Mutating a minibinder against a cofilin-like protein from Haliotis

Target, a cofilin-like protein from Haliotis: MASGITLDEEALDFIAKDTKGHVYKYVIFKINDKKTKICLDQIRLISDLGADCKTVEADKEEFKRLGEIVPKDNMRYIMYTYVDQTNNYQRSLIRWLGPDAKVNIRMVYASSENVIRNRLGGKLTKLMLEDEFQYPQDIFQAEDPQKKLSN

Starting binder: VPIPPEALRGLYMYLLGEYAWWRDDPALRRLHSPEGFAAWMAREARRFEEEQREELERRRRAA

Predicted complex (target, then binder):
Amino acid sequence: MASGITLDEEALDFIAKDTKGHVYKYVIFKINDKKTKICLDQIRLISDLGADCKTVEADKEEFKRLGEIVPKDNMRYIMYTYVDQTNNYQRSLIRWLGPDAKVNIRMVYASSENVIRNRLGGKLTKLMLEDEFQYPQDIFQAEDPQKKLSN
Amino acid sequence: VPIPPEALRGLYMYLLGEYAWWRDDPALRRLHSPEGFAAWMAREARRFEEEQREELERRRRAA
């Protein structure tokens, strides 16, 4: 059964702008207090990162910065553009599980994730991060045999 | 004090839904080991039990 929670108009607009261009370093979404809408929380533009931002080292710094703003007592959906091992941008959808988030809210986010995931389409690295917003080295830096041969 | 059956059913439906998502998504299966996913489910169940216990205790103090 669907949760009944829908994306609000602003969140829909931001998803539409980033489908192919990798405009945003991240887009953070939250479910509102009334549990009726997935809303935009915060964004960061790739254009605001400065020169030479397309490296794994710069990506790790931005990931650390993002970890300083995620809530410990709640959850978020995060569209994050990471830099892979060959210095190419890749899309990810992160479900953040704050260590103090109650199970009731965890259930709400779990049941609503398909609403946002179905709008993103395309190739999408999906993961859950819980307790610590730790850089997922083994996922973001996973080697692709085709990329190794064709770089 | 025992957990109400309705609350327990909610927990089972939640965990079963998460398992089905992981089971049916080849990318999630690749990125999250069976052992890691099982451990996560166990932690969620423990968190649920503790929250139910705290809620029942709050009701007793309020009565």

Every structure and binding outcome here comes from computation, not from experiment.

With the starting binder as the template, would E51Q be a gain or a loss for binding?

Result: A predicted gain, and this mutant becomes the template. In binder helix 3, Gln51 rests against target Lys102 and Val103 and hydrogen-bonds to the Val103 backbone, just as Glu51 does. Binder Trp21 also picks up target Met128. The contacts at the mutated position are unchanged, so they do not explain the gain.

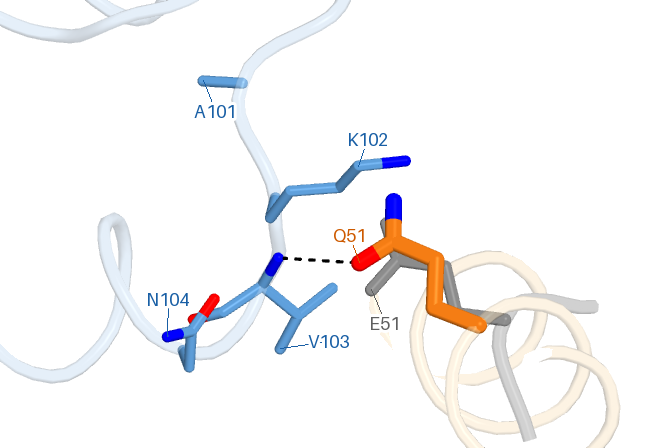
E51Q beside target Lys102 and Val103, with the old side chain gray, the new one orange and target residues blue. Throughout, dashed lines are the polar contacts of just the one model drawn; the discussion ignores those that don't recur across predictions.

Does binding survive G10A/W21E/W40R/E44I intact?

Result: No, predicted binding weakens sharply, and no reliable bound structure emerges. In the template, binder Trp21 and Trp40 both cover target Met128, and binder Glu44 forms a salt bridge with target Arg106. Losing the aromatic rings and this charge pair together may be too much, but no single mutation can be blamed.

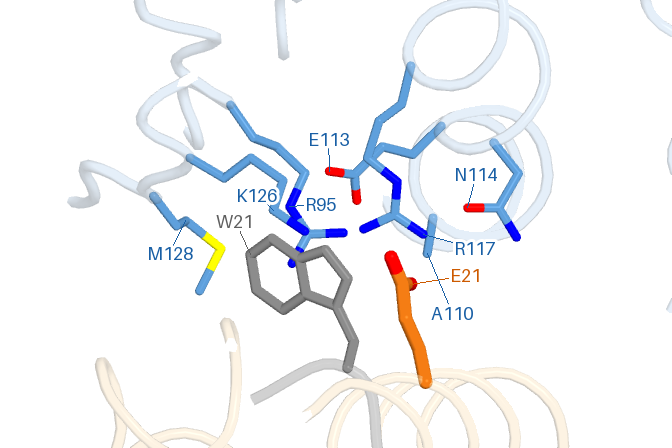
W21E near target Arg95, Glu113 and Met128.

Should A27F/R30E/E44D/Q51I be considered a gain-of-binding mutant?

Result: No, it is predicted to lose heavily, with no trustworthy placement on the target. Binder helix 2 gains bulk at Ala27 and reverses charge at Arg30, which lies against target Ile139 and Leu149. In helix 3, the acid paired with target Arg106 shortens, and Ile51 lacks glutamine's hydrogen-bonding amide. Any of these could contribute.

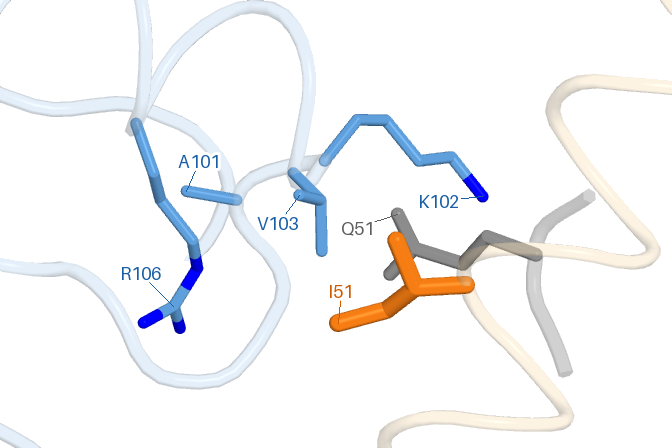
Q51I near target Lys102 and Val103, overlaid on the template's pose.

Would Y14F/R43M/R47L/Q51T outcompete the template for the target?

Result: No, it is expected to lose by a wide margin, and its binding mode is unresolved. Met43 cannot replace binder Arg43's salt bridge to target Glu130, and Leu47 cannot donate Arg47's hydrogen bond to the target Pro99 backbone. Binder residue 14 also loses its hydroxyl and residue 51 shortens. The combined loss of polar groups is a plausible cause.

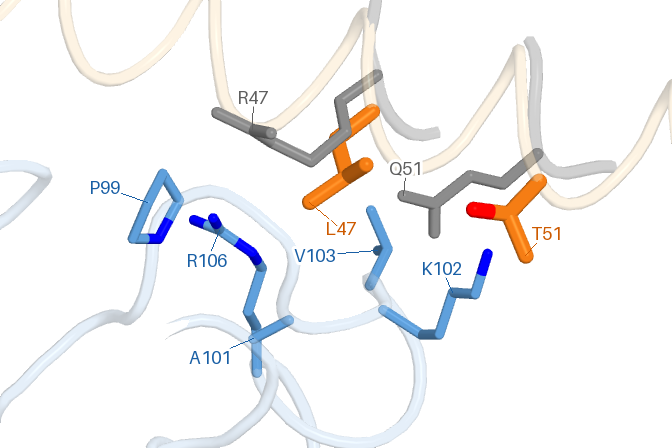
R47L and Q51T near target Pro99, Val103 and Arg106, overlaid on the template's pose.

Up, down, or flat: binding after W21D/D25N?

Result: Up, in the prediction, and both mutations join the template. In binder helix 1, Asp21 trades tryptophan's packing for salt bridges with target Arg95 and Arg117, though it sits near the like-charged Glu113. In the following loop, Asn25 still touches target Lys126 but gives up the salt bridge. Binder Arg29 and Arg30 add contacts with the target's C-terminal tail, while Arg47 loses its Pro99 bond. The new charge pairs may help, but neither mutation is tested alone.

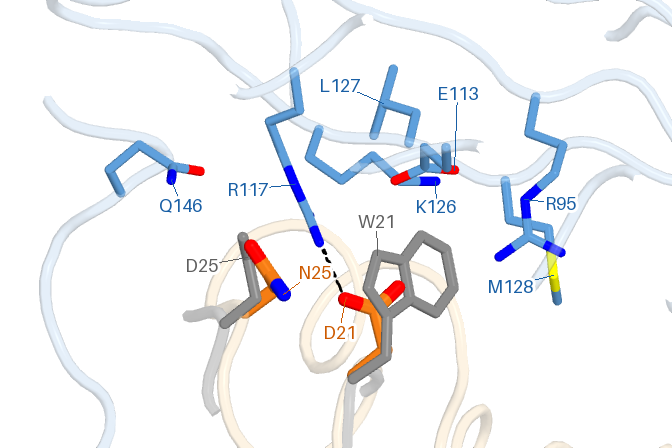
W21D and D25N with target Arg95, Glu113, Arg117 and Lys126.

Would L28Q/H32M/E50R/Q52E be a gain or a loss on the target?

Result: A computed gain, and all four are carried forward. In binder helix 2, Gln28 keeps leucine's contact with target Leu127 and Met128 and adds a hydrogen bond to the Met128 backbone. Binder Met32 leans on Met128 in place of histidine's backbone bond, while residues 50 and 52 make no lasting target contact. Binder Asn25 now bonds to the target Lys126 backbone, and Ala27 meets target Pro145. A better fit along this target strand may be responsible. Asp21's salt bridges disappear, so the improvement does not depend on keeping them.

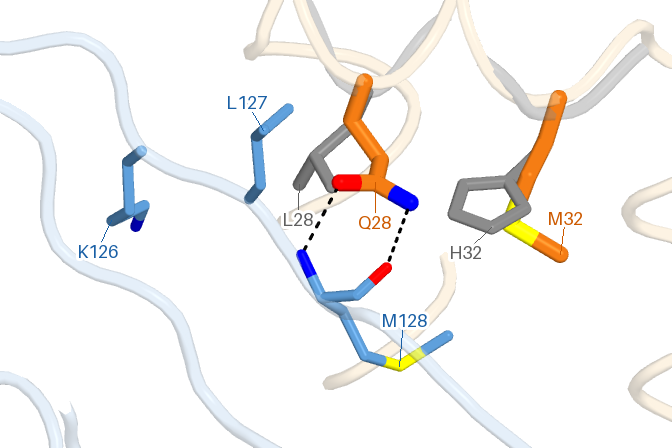
L28Q and H32M along target Lys126, Leu127 and Met128.

Is binding still intact after G10A?

Result: Yes, predicted binding is about the same, and the template stays. Glycine and alanine at this spot in binder helix 1 both only graze target Met107, so the extra methyl group seems to matter little.

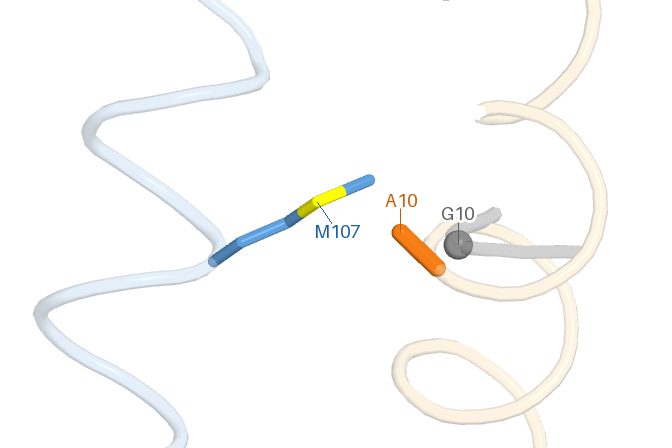
G10A beside target Met107.

Does G10L/P26H/R29K/F48L count as a gain-of-binding mutant?

Result: No, the modelled loss is large. Binder Leu10 reaches target Val103, Asn104 and Met107, but the whole binder shifts, and Leu48 loses phenylalanine's contact with Met107. His26 and Lys29 let go of the target's tail, where Pro26 touches Gln146 to Lys148 and Arg29 holds Leu149 and Asn151. The new packing apparently cannot make up for what is lost.

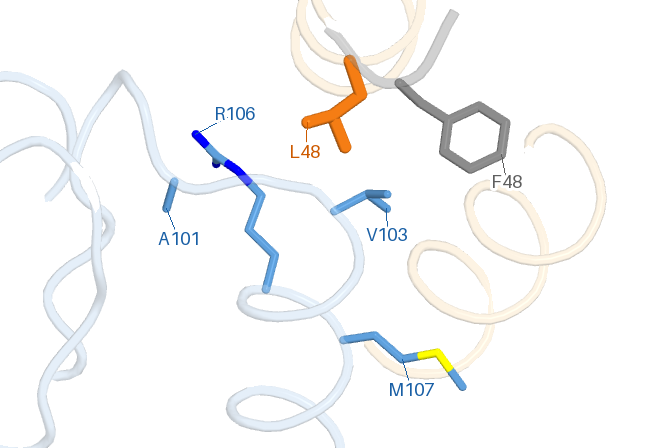
F48L near target Val103, Arg106 and Met107.

Would R47Q beat the template in a competition for the target?

Result: Plausibly not; they are predicted to be evenly matched, and the template stays. Binder Gln47 keeps the contact with target Val103 and replaces a close approach of positive charges with a hydrogen bond to target Arg106. That looks favorable, and the contacts do not explain why it brings no gain.

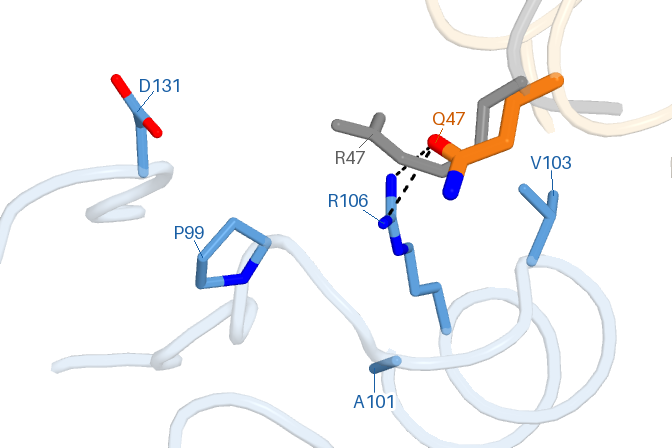
R47Q beside target Val103 and Arg106.

Does binding go up, go down or stay flat after D21Y/Q28M?

Result: It stays flat in the model, so neither mutation is kept. Binder Tyr21 removes the charge next to target Glu113, touches Met128 and hydrogen-bonds to the backbone of target Leu127 and Met128. Binder Met28 keeps glutamine's packing but loses its backbone bond, and Met32 leaves target Met128. These gains and losses may cancel.

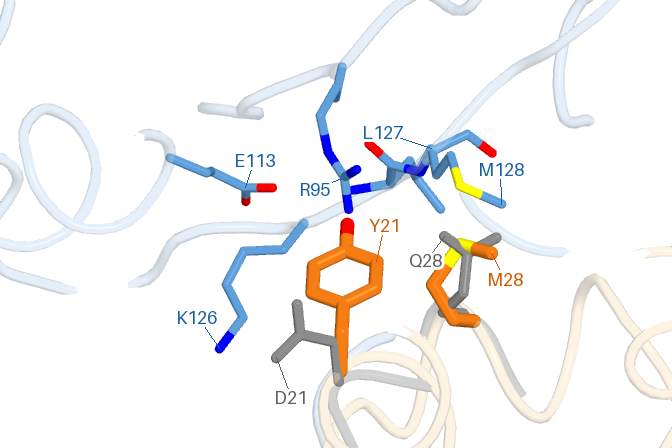
D21Y and Q28M near target Glu113, Leu127 and Met128.

Is E44M/F48Y a gain or a loss for binding?

Result: A predicted loss. Binder Met44 still lies against target Arg106 but cannot form a salt bridge with it. Tyr48 keeps phenylalanine's partners, target Val103 and Met107, while bringing a hydroxyl to that nonpolar patch. Binder Trp40 also slips off target Leu97. The lost charge pair is a likely contributor, though it is not isolated.

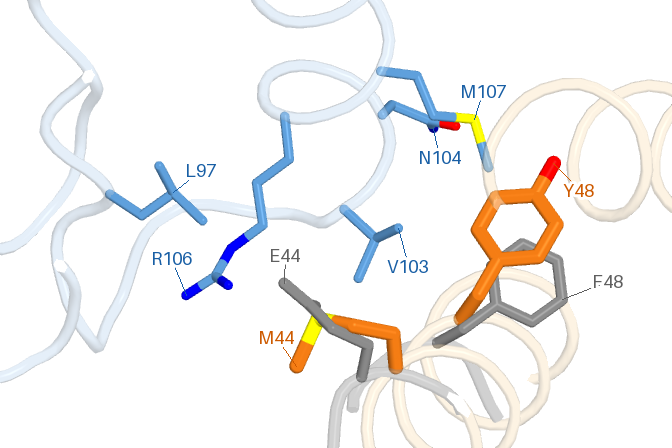
F48Y and E44M with target Val103, Arg106 and Met107.

Does binding come through G17A intact?

Result: Yes, it is predicted to be essentially unchanged, and the template keeps Gly17. Neither residue holds a steady target contact from this position in binder helix 1. Alanine generally suits a helix better, but no benefit shows here.

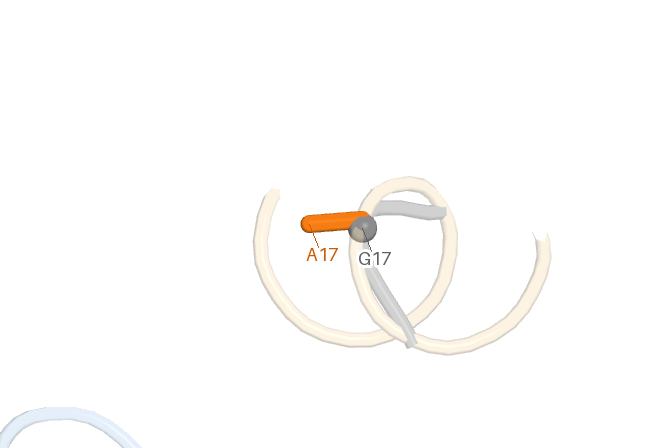
G17A, with no target residue close enough to be drawn.

Should W40R/R59E be classed as a gain-of-binding mutant?

Result: No, it is expected to lose binding. In binder helix 3, Trp40 spans target Leu97, Met128 and Glu130. Arg40 gains a salt bridge to Glu130 but abandons Leu97, and binder Met32 loses target Met128. Binder residue 59 has no regular target partner either way. The likeliest reading is that a charge pair cannot replace the ring's nonpolar coverage.

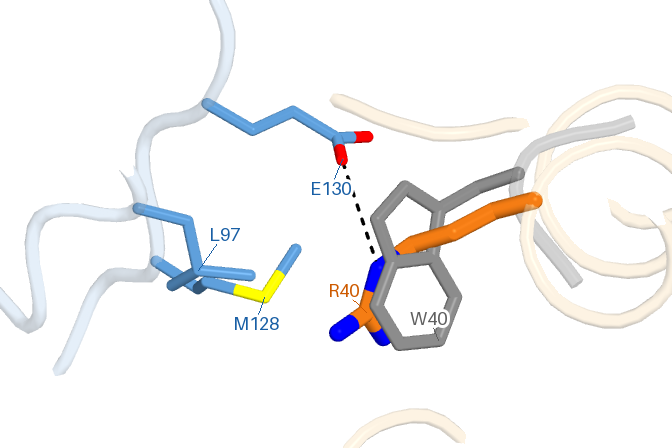
W40R against target Leu97, Met128 and Glu130.

Would E18L outcompete the template?

Result: No, it is predicted to lose badly. From binder helix 1, Glu18 forms a salt bridge with target Arg95, which Leu18 hardly reaches. Binder Asp21 pairs with Arg95 instead, without rescuing the mutant. This lone mutation isolates Glu18 as important, probably because it puts a negative charge within reach of the arginine.

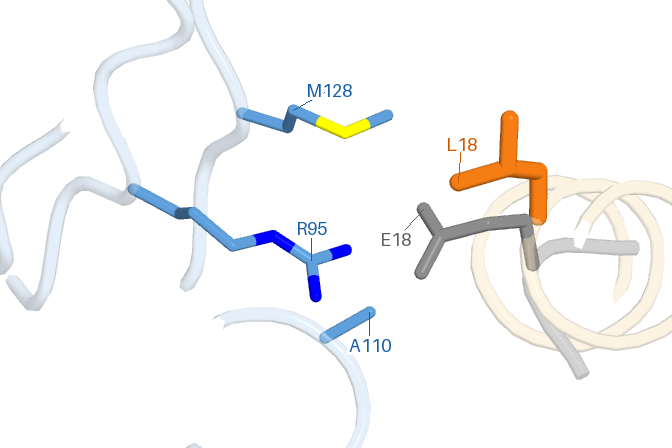
E18L near target Arg95, Ala110 and Met128.

Up, down, or flat: binding after P26A?

Result: Flat, as computed, and the template keeps Pro26. In binder helix 2, proline touches target Gln146, Lys147 and Lys148, whereas alanine reaches only Gln146. Binder Arg29 also comes off target Leu149. This part of the packing against the tail appears dispensable.

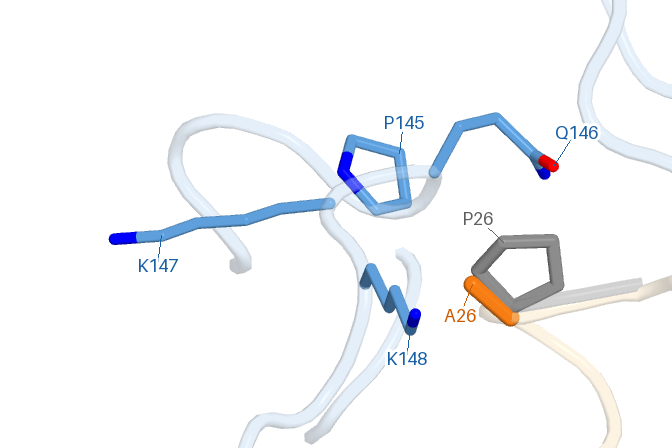
P26A beside target Pro145 to Lys148.

Would E18D/A27S/R30K/F48L bring a gain or a loss in binding?

Result: A large predicted loss, with no dependable model of the complex. Binder Asp18 keeps the charge but has less reach toward target Arg95. Ser27 adds polarity beside target Pro145, Lys30 replaces an arginine that bonds to the backbone of target Asp144 and Lys147, and Leu48 removes the ring over target Val103 and Met107. Even conservative mutations may add up.

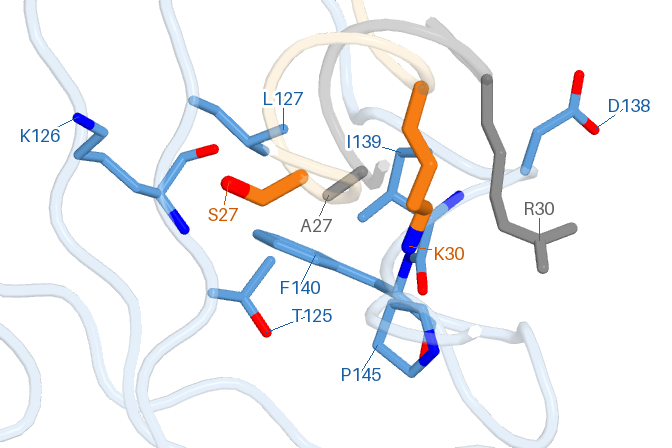
R30K and A27S near target Ile139 and Pro145, overlaid on the template's pose.

Does binding survive P26W/R30F/R47Q/F48L?

Result: No, predicted binding falls steeply, and the binder cannot be placed with confidence. R47Q is neutral alone, which points toward the other mutations. Bulky rings at binder positions 26 and 30 may crowd the target's tail, and Phe30 cannot make arginine's side-chain hydrogen bonds. F48L again appears in a heavy loss, but never by itself.

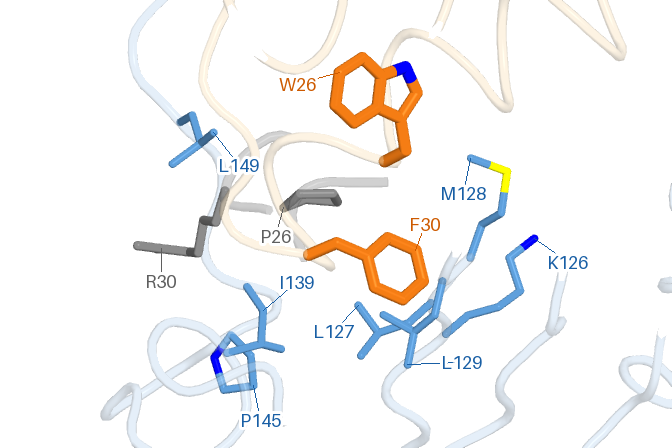
R30F and P26W near target Ile139, Pro145 and Leu149, overlaid on the template's pose.

Is Y14L/E44D/R47K/Q51L a gain-of-binding mutant?

Result: No, it is predicted to bind far more weakly, and no credible docked arrangement appears. In the template, binder Tyr14 covers target Arg106, Met107 and Ala110, while Glu44, Arg47 and Gln51 engage the same helix and the adjoining Lys102. Altering them together may undo that whole patch, though their shares cannot be separated.

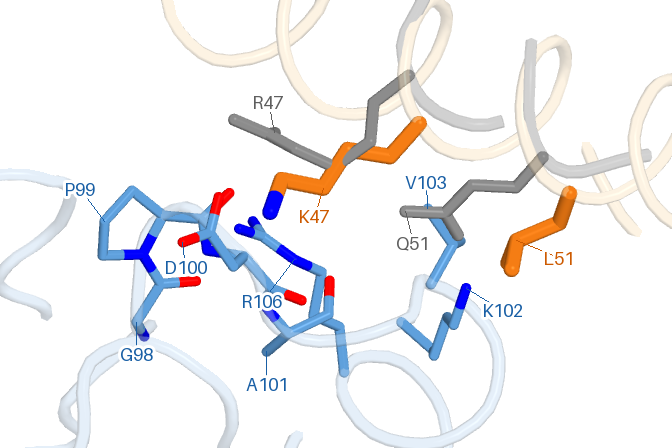
R47K and Q51L near target Lys102, Val103 and Arg106, overlaid on the template's pose.

Would E18D/R47W win out over the template?

Result: No, it is expected to fall far behind, with its position on the target uncertain. The shorter binder Asp18 may struggle to reach target Arg95, which would fit the loss with E18L. Binder Trp47 could also be too bulky beside target Val103 and Arg106.

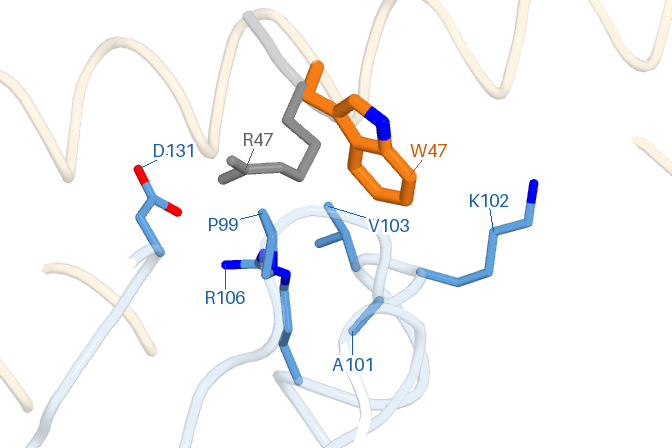
R47W near target Pro99, Val103 and Arg106, overlaid on the template's pose.

The best design is W21D/D25N/L28Q/H32M/E50R/E51Q/Q52E, which has a confidently modelled interface and is predicted to bind far better than the starting binder.

Its sequence: VPIPPEALRGLYMYLLGEYADWRDNPAQRRLMSPEGFAAWMAREARRFERQEREELERRRRAA

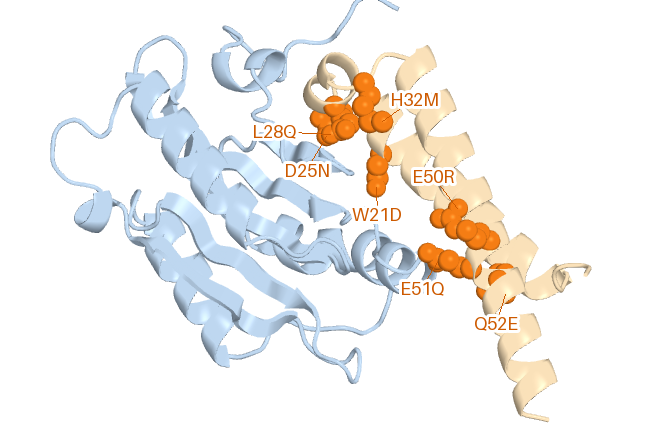
The final complex, with the target pale blue, the binder pale orange and side chains that differ from the start as orange spheres.

Against this target, the predictions most clearly favor glutamate at binder position 18, paired with target Arg95. They also favor tryptophan at 40 over target Leu97 and Met128, and glutamine over glutamate at 51 beside target Lys102 and Val103. With support only from combined mutations, they favor binder Glu44 and Arg43 opposite target Arg106 and Glu130, and the rings of binder Tyr14 and Phe48 on the target helix carrying Met107. The same caution applies to binder Asn25, Gln28 and Met32 along target Lys126 to Met128, and to binder Ala27, Arg29 and Arg30 against the target's tail.

The predictions tolerate alanine at binder positions 10, 17 and 26, glutamine at 47, and Tyr21 together with Met28. They argue against leucine at 18, against trading Trp40's ring for a charge, and against altering several of the main contact residues at once.